The binder covered one side of the archaeal UPF0235 protein TALC_00141: a helix rich in charged residues, the short turn that followed it, and the β-strand into which that turn led. The binder was a nanobody (VHH) of 124 residues, and all three of its CDR loops reached this surface. Nothing here was measured: the structures, and every effect on binding, came from a model that predicted each complex and scored its interface.

Target sequence: MELADVSRRKDGAVEVDVLVSPKASRSGIGGIDEWRKRLIVKVRAPPVEGKANKEVADVFSEVTGCRAAVTSGMTSHQKTVTITGDPDDICARLQKTL

Starting design: QVQLQESGGGLVQTGGSLRLSCKASGRTSDIVITAWSRQAPGKQREFVASIGGLLGIIYYSGSVKGRFTVSRDNAKETVYLQMNDLKPEDSAVYYCAAMARDPDDPGGNSKIYWGRGTQVTVSS

A model of the two together, with the target as the first chain:
């Protein structure tokens, strides 16, 4: 399963379907969950009240150098993150984490 | 809100070194990325280097790679740019920028804050 199976290129952005793994010892990208078809993102934050959303967005911003935000699934472990920028560059940077 | 103050600029000879500092204040725990950019007269502002606060990822532009080093001192809330082997084409106003989370955005959206800049002049 490839990055393209869990993401969508848009004009000036990439959307990524993620599965949040909360209360992790380290933040970061944890590979692809093939059953749920989502990119695993580990966060140290507890899974509630926007703390996880902020950390999820921060992981993608740091990896890509672009603004990122949770745009769907604000109260769910299954979220969509939107990363604003050049889709080729964003995908290339995300691929390096896999 | 995040406020950034650059310092350490000045006049230096070709081949010399300078260290710039970017001191952050305000809601500094919200900073995700701190970056250095520069602008020479008549040119567009260009990216120089960046360092991440969460994962520690560092990027350099090709024109400075191997000569400049970015680092962070969390205790002082300061990011440094060590500039070695300086060249006249490095002369510019150097700006610090921070990408920081907006605490009122439930989606974790971010804003970019800029410092006022510090002048670096490299003489031949």
């Amino acid at each position: 399963m490839e990055l393209a199976d869990v993401s969508r290129r848009k004009d000036g952005a990439v959307e990524v379907d993620v599965l949040v793994s909360p209360k992790a010892s380290r933040s970061g990208i944890g590979g692809i969950d093939e059953w749920r078809k989502r990119l695993i993102v580990k966060v140290r934050a507890p899974p509630v009240e926007g703390k996880a959303n902020k950390e999820v967005a921060d992981v993608f911003s740091e990896v890509t150098g672009c603004r990122a935000a949770v745009t769907s699934g604000m109260t769910s472990h299954q979220k969509t993150v939107t990363i604003t920028g050049d889709p080729d560059d964003i995908c290339a940077r995300l691929q390096k984490t896999l | 809100q995040v406020q950034l103050q650059e310092s350490g600029g000045g006049l230096v000879q070709t081949g010399g070194s300078l260290r710039l500092s970017c001191k952050a204040s305000g809601r500094t725990s919200d900073i995700v990325i701190t970056a250095w950019s520069r602008q020479a007269p008549g040119k567009q502002r260009e990216f120089v280097a960046s360092i991440g606060g969460l994962l520690g990822i560092i990027y350099y532009s090709g024109s400075v790679k191997g000569r400049f080093t970015v680092s962070r001192d969390n205790a002082k809330e300061t990011v440094y740019l060590q500039m070695n082997d300086l060249k006249p084409e490095d002369s510019a106003v150097y700006y610090c920028a921070a990408m920081a989370r907006d605490p009122d955005d439930p989606g974790g959206n971010s804003k970019i804050y800029w410092g006022r800049g510090t002048q670096v002049t490299v003489s031949s």

Residue numbers run sequentially along each chain, with no antibody numbering scheme. At the start, V32 and I33 in CDR1 rested on the target helix and the turn at its end. In CDR2, the backbone from L54 to I57 formed hydrogen bonds to target E62. CDR3 stretched from target K54 and D58 on the helix across to target R67 and V70. A script chose the mutations, and each trial was built on and compared with the best design up to that point, called the working design.

Trial 1 combined I57R in CDR2 with A100V and K111P in CDR3, and came out behind in the prediction. I57 had lain against target E62 and V63. Arginine kept the backbone hydrogen bond to E62 and the contact with V63, but no longer packed on the glutamate and formed no salt bridge with it. Binder position 100 had no lasting contact either way, and proline at 111 gave up a faint touch on target R67. Looser packing or an altered CDR3 shape could each have been responsible.

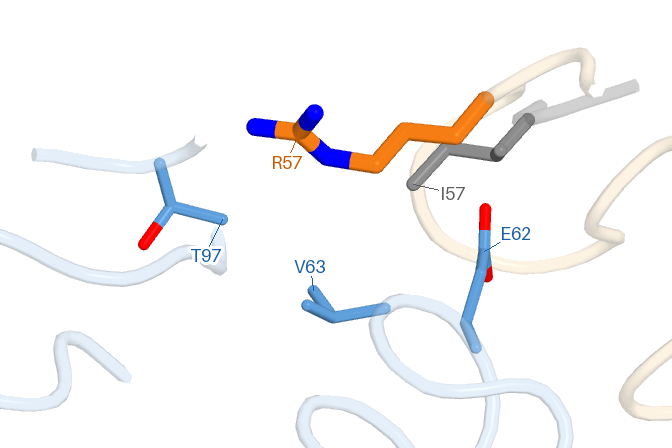
I57R near target E62 and V63, with the old side chain in gray, the new one in orange and the target's residues in blue. The close-ups each come from a single predicted structure, whose polar contacts are dashed; the text goes by what most predictions agree on, which may be fewer bonds.

Trial 2 made two CDR2 mutations, L55R and I57T, and predicted binding was greatly reduced. L55 had packed against target S27 and E62, and I57 against target E62 and V63. With both nonpolar side chains replaced by polar ones, the model could not place the nanobody reliably, so there were no new contacts to interpret. The loop may have needed its hydrophobic surface to settle on the helix.

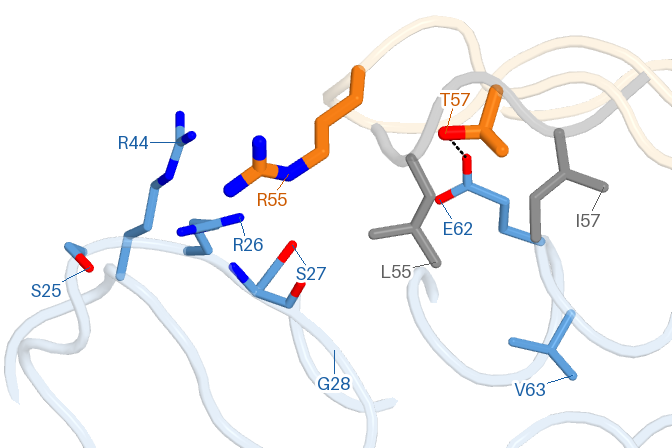
L55R and I57T, with target R26, S27, R44, E62 and V63 among the residues drawn.

In trial 3, R101L in CDR3 had a strongly negative predicted effect. The arginine had lain along target K54 and D58 and formed a salt bridge with D58. The leucine variant had no dependable binding mode. Leucine could pair with neither charge, which suggested that this part of the helix called for a charged or polar partner.

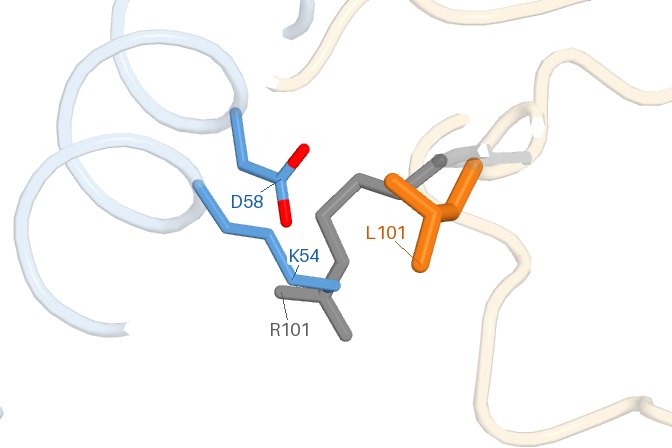
R101L beside target K54 and D58.

Trial 4, Y59F in CDR2, left predicted binding essentially unchanged. Removing the hydroxyl removed a hydrogen bond to the backbone of target V63, while the ring still packed on target R93. That hydrogen bond therefore seemed to contribute little. The working design kept its tyrosine.

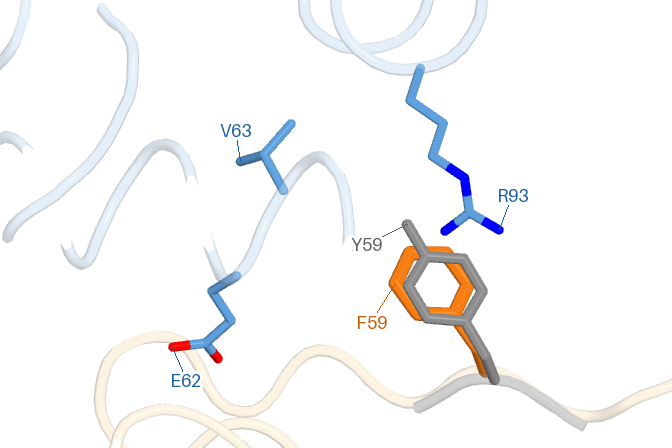
Y59F with target E62, V63 and R93.

Trial 5 tested L55R alone, and it was far inferior by the score. The leucine's contacts with target S27 and E62 gave way to a complex the model could not define with confidence. An arginine might have seemed a natural partner for a glutamate, but E62 was already accepting hydrogen bonds from the CDR2 backbone. A long, charged side chain probably fitted poorly where leucine had covered those bonds. This mutation was enough to produce a loss like that of trial 2.

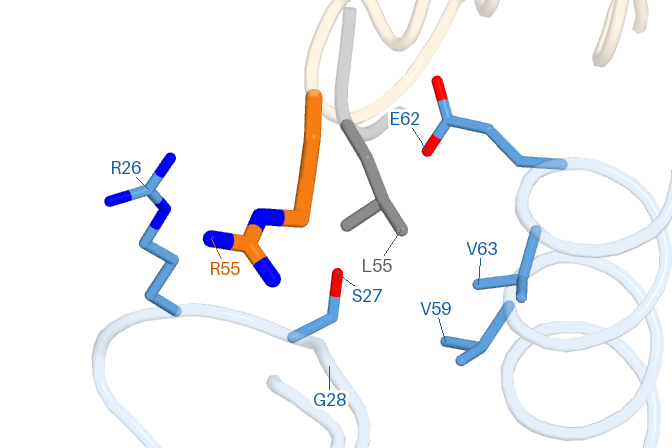
L55R among target R26, S27, G28, V59, E62 and V63.

Trial 6 paired L55R with Y59F and was predicted to impair binding. Once more the nanobody's position was uncertain, and neither the contacts of L55 with target S27 and E62 nor those of Y59 with target V63 and R93 had a trustworthy replacement. The drop was smaller than with L55R alone, a difference the contacts did not explain.

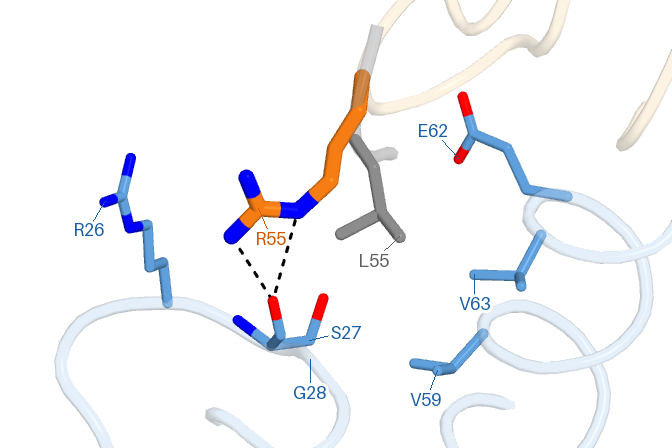
L55R, one of this trial's two mutations, with target R26, S27, V59, E62 and V63.

With I33Q in CDR1, trial 7 came out far behind in the prediction. Isoleucine had packed on target E62 and G65, where the helix ended. Glutamine left the model without a convincing placement. Glycine exposes the backbone to close packing, and the compact, branched isoleucine plausibly suited that spot better than a flexible amide.

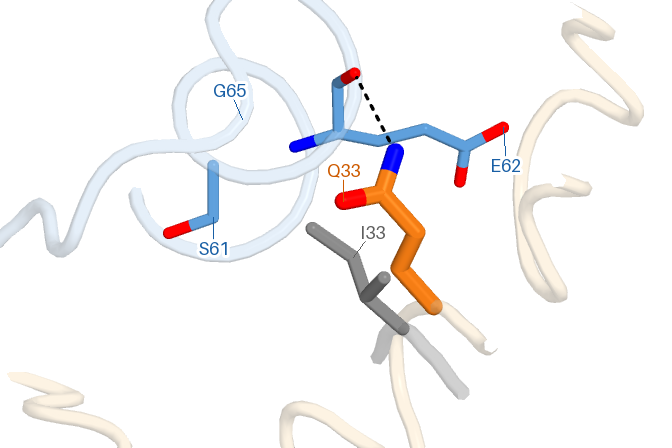
I33Q next to target S61, E62 and G65.

Trial 8 changed the neighboring binder residue, V32I, and the score was about level. The slightly larger side chain kept the contact with target D58 and also reached target S61. There was apparently room for another methylene group but little to gain from it, and valine was retained.

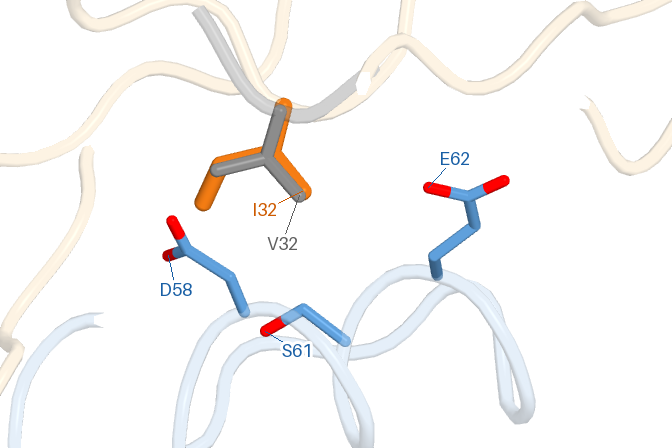
V32I against target D58, S61 and E62.

Trial 9 introduced G53S, L54V and G56A in CDR2, and predicted binding was reduced. L54 had spanned target S27, D58 and V59, and its backbone, like that of G56, had bonded to target E62. G53 had only grazed that glutamate. No reliable arrangement emerged for the variant. Valine may have been too short, or a methyl group at 56 may have strained the turn, but the trial could not separate these explanations.

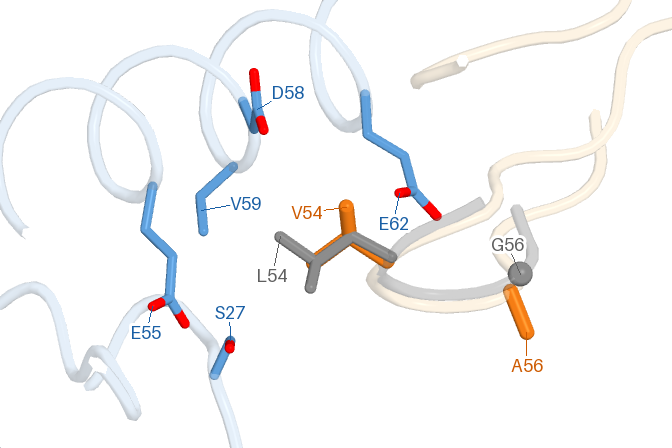
L54V and G56A with target S27, E55, D58, V59 and E62.

Trial 10 brought together G53S and Y59Q in CDR2 and P103F in CDR3, and was superior by the score. Binder S53 added a backbone hydrogen bond to target E62. Q59 exchanged the tyrosine's bond to target V63 and its packing on target R93 for a hydrogen bond to R93. F103 made no persistent contact, where proline had brushed target K54. Elsewhere, binder L54 picked up target E55, and binder R101 lost its packing on target D58. The new polar contacts were a plausible source of the gain, though no single mutation could be credited. All three entered the working design.

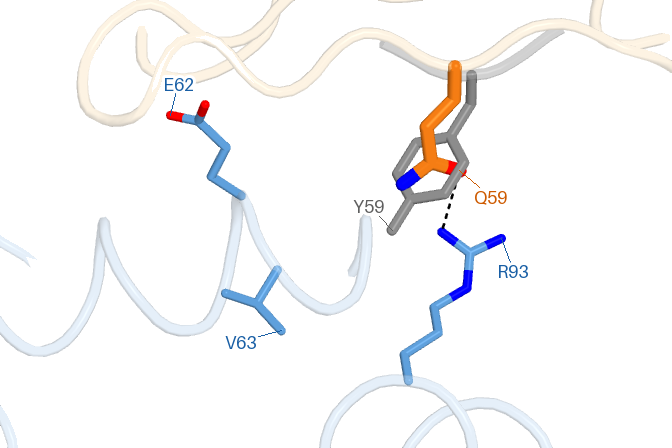
Y59Q with target E62, V63 and R93.

In trial 11, S110P in CDR3 was predicted to improve binding. Serine had hardly reached target R67, whereas the proline ring packed against it, although binder R101 lost its packing on target K54. The aliphatic part of an arginine offers a good surface for a small nonpolar ring, and proline may also have stiffened the loop in a useful shape. P110 was carried forward.

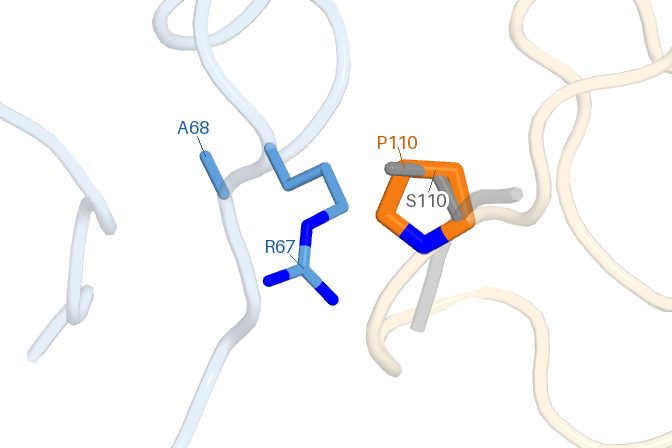
S110P beside target R67 and A68.

Trial 12, Q59Y with P106D, had a negative predicted effect. Tyrosine regained its old contacts with target V63 and R93 at the cost of the glutamine's hydrogen bond. In CDR3, P106 had packed on target G50 and K54, and aspartate replaced this with a hydrogen bond to target N53. The surroundings shifted too: binder R101 and F103 gained packing on target K54 and K51, respectively, while V32, L55 and R101 lost contacts with target S61, V59 and A57. Losing the proline's fit against the helix may have mattered, but the reversion at 59 could have contributed as well.

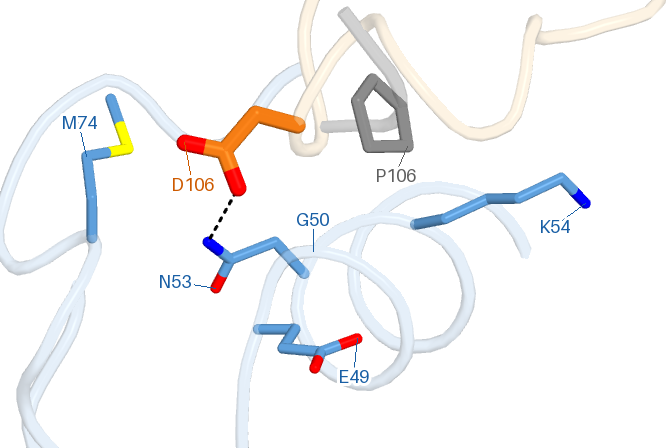
P106D near target E49, G50, N53 and K54.

Trial 13 made R101D and N109Y in CDR3, and came out ahead in the prediction. R101 had been well connected, with a salt bridge to target D58, packing on the helix, and hydrogen bonds to target S61 and the backbones of target A57 and A68. Aspartate gave these up and paired with target K54 instead, despite sitting near the like charge of D58. At 109, an asparagine that had only skimmed the strand became a tyrosine lying across target R67, A68, A69 and T84.

Binder P110 also gained a backbone hydrogen bond to target R67, and binder I112 packed on that arginine, while V32, L54 and P106 shed some contacts with the helix. The small alanines probably left a shallow surface well suited to an aromatic ring. The charge reversal was evidently tolerated, but its own contribution was not isolated. Both mutations joined the working design.

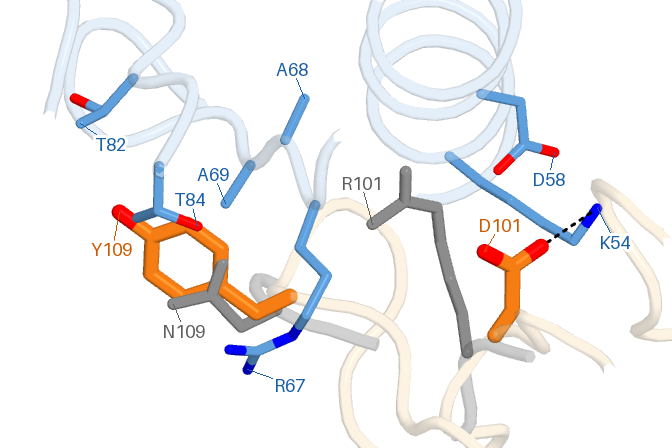
R101D and N109Y with target K54, D58, R67, A68, A69 and T84.

Trial 14, Y109T, was predicted to impair binding severely. Threonine still touched target R67 but did not reach target A68, A69 or T84. As this was the only mutation, it showed how much the working design relied on the tyrosine, most likely for its broad coverage of the sheet.

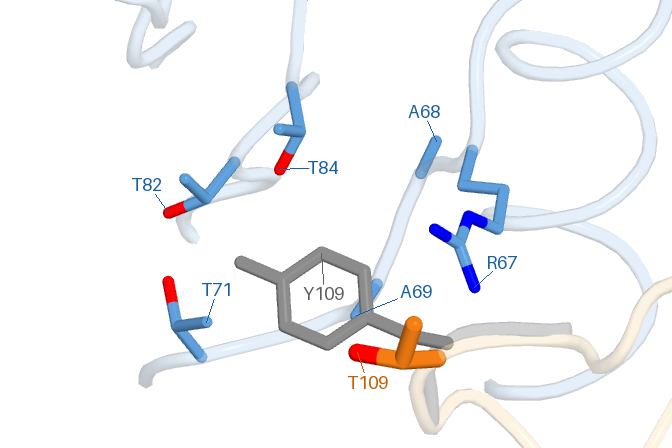
Y109T over target R67, A68, A69 and T84.

Trial 15 restored three starting residues through F103P, Y109N and P110S, and was far inferior by the score. Binder position 103 stayed clear of the target. N109 held none of the tyrosine's contacts, and S110 lost both the packing and the hydrogen bond to target R67. Binder P106 also left target G50, and the backbone hydrogen bond between binder G107 and target V70 disappeared. CDR3 appeared to have loosened along the strand, in line with the single mutations at 109 and 110.

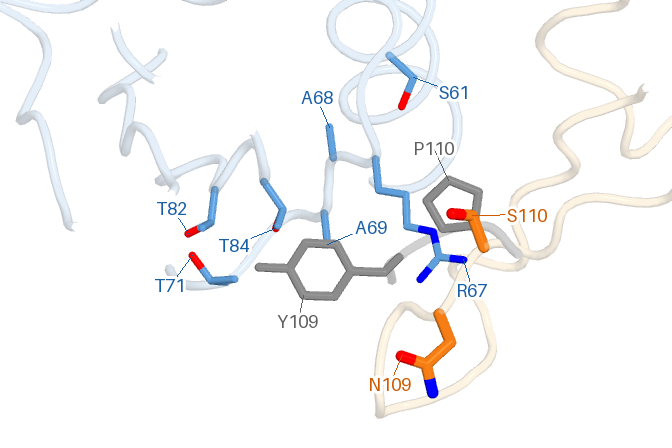
Y109N and P110S with target R67, A68, A69 and T84.

For trial 16, with I57V, D101R and P110S, predicted binding fell sharply. Valine kept its contacts with target E62 but fell short of target V63. Arginine moved the salt bridge from target K54 back to target D58, and S110 kept the backbone bond to target R67 without packing on it. Binder I33 gained target G65, but Y109 lost target R67 and T84, and P106 lost target G50. The tyrosine's fit thus seemed to depend on its surroundings, though the loss could not be assigned to one mutation.

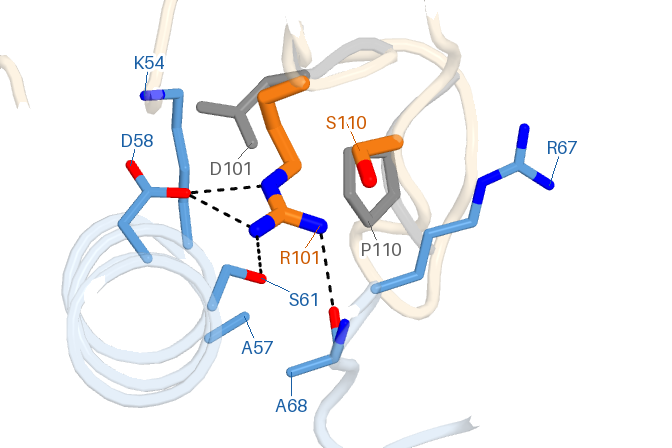
D101R and P110S with target K54, D58, R67 and A68.

Trial 17 combined I33L, L54E and L55Y, and the predicted effect was strongly negative. The original residues had all contacted target E62, with the leucines also packing on target S27 and L54 on target D58 and V59. The variant could not be positioned with any certainty. Glutamate at 54 would have brought negative charge close to target D58 and E62, a likely penalty, and the changes of shape at 33 and 55 may have added to it.

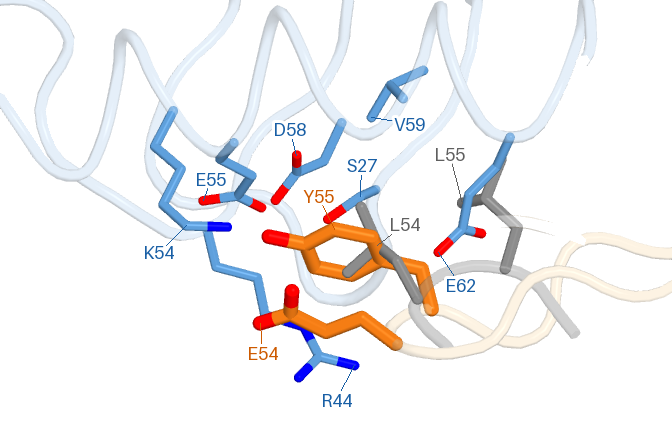
L54E and L55Y with target S27, E55, D58, V59 and E62.

Trial 18, I33F with L54M, finished far behind in the prediction. Phenylalanine packed on target S61 and G65 instead of target E62, which binder V32 now touched. Methionine kept the leucine's contacts and added target E55. Farther away, however, binder P106 lost target G50, G107 lost its hydrogen bond to target V70, and Y109 lost target T84. The new side chains may have tilted the nanobody enough to disturb CDR3, so staying hydrophobic was not sufficient.

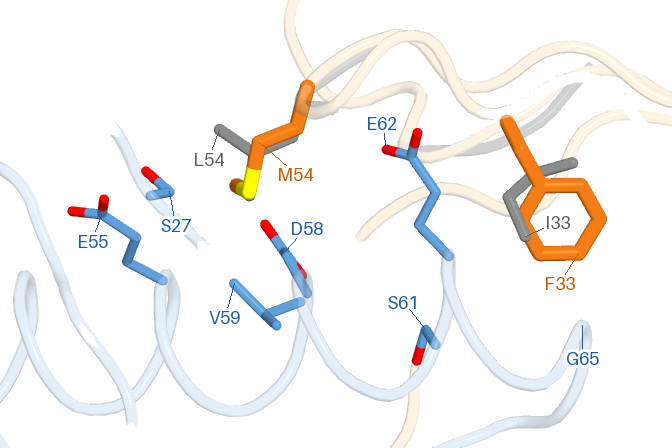
I33F and L54M with target S27, E55, D58, V59, S61, E62 and G65.

The best design overall was the one from trial 13, carrying G53S, Y59Q, R101D, P103F, N109Y and S110P. It was far superior to the starting design by the score, and its interface was predicted with confidence.

Final design: QVQLQESGGGLVQTGGSLRLSCKASGRTSDIVITAWSRQAPGKQREFVASIGSLLGIIQYSGSVKGRFTVSRDNAKETVYLQMNDLKPEDSAVYYCAAMADDFDDPGGYPKIYWGRGTQVTVSS

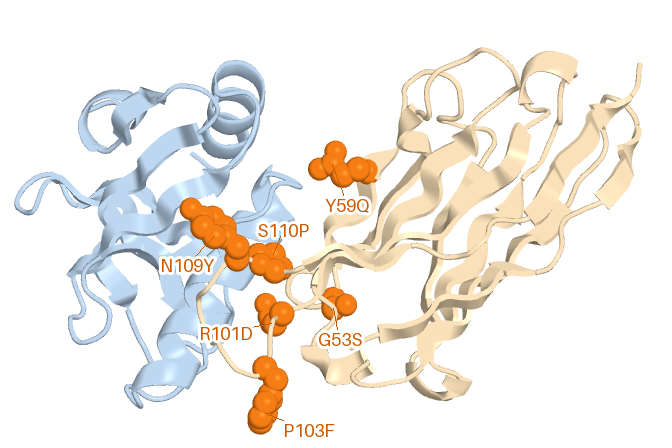
The whole final complex, with the target in pale blue, the binder in pale orange and the side chains that differ from the start as orange spheres.

Taken together, the predictions favored a binder that held both the target helix and the adjoining strand. On the helix, they favored a CDR2 backbone bonded to target E62 and surrounded by aliphatic side chains: isoleucine at binder positions 33 and 57, and leucine at 54 and 55. Single mutations supported this at 33 and 55, while the evidence at 54 and 57 came only from combinations. Binder position 32 accepted valine or isoleucine, and 59 did not need a tyrosine hydroxyl. Position 101 did best with a charged residue able to pair with target K54 or D58.

On the strand, the predictions favored a large aromatic side chain at binder position 109, lying over target R67, A68, A69 and T84, and a proline at 110 against R67. The best design also had M99 and I112 packed on that arginine, P106 on target G50, and G107 bonded to the backbone of target V70. The changes to avoid, by these predictions, were glutamine at 33, arginine at 55, leucine at 101, a small residue at 109, and combinations near the helix that gained local contacts while loosening CDR3 from the strand.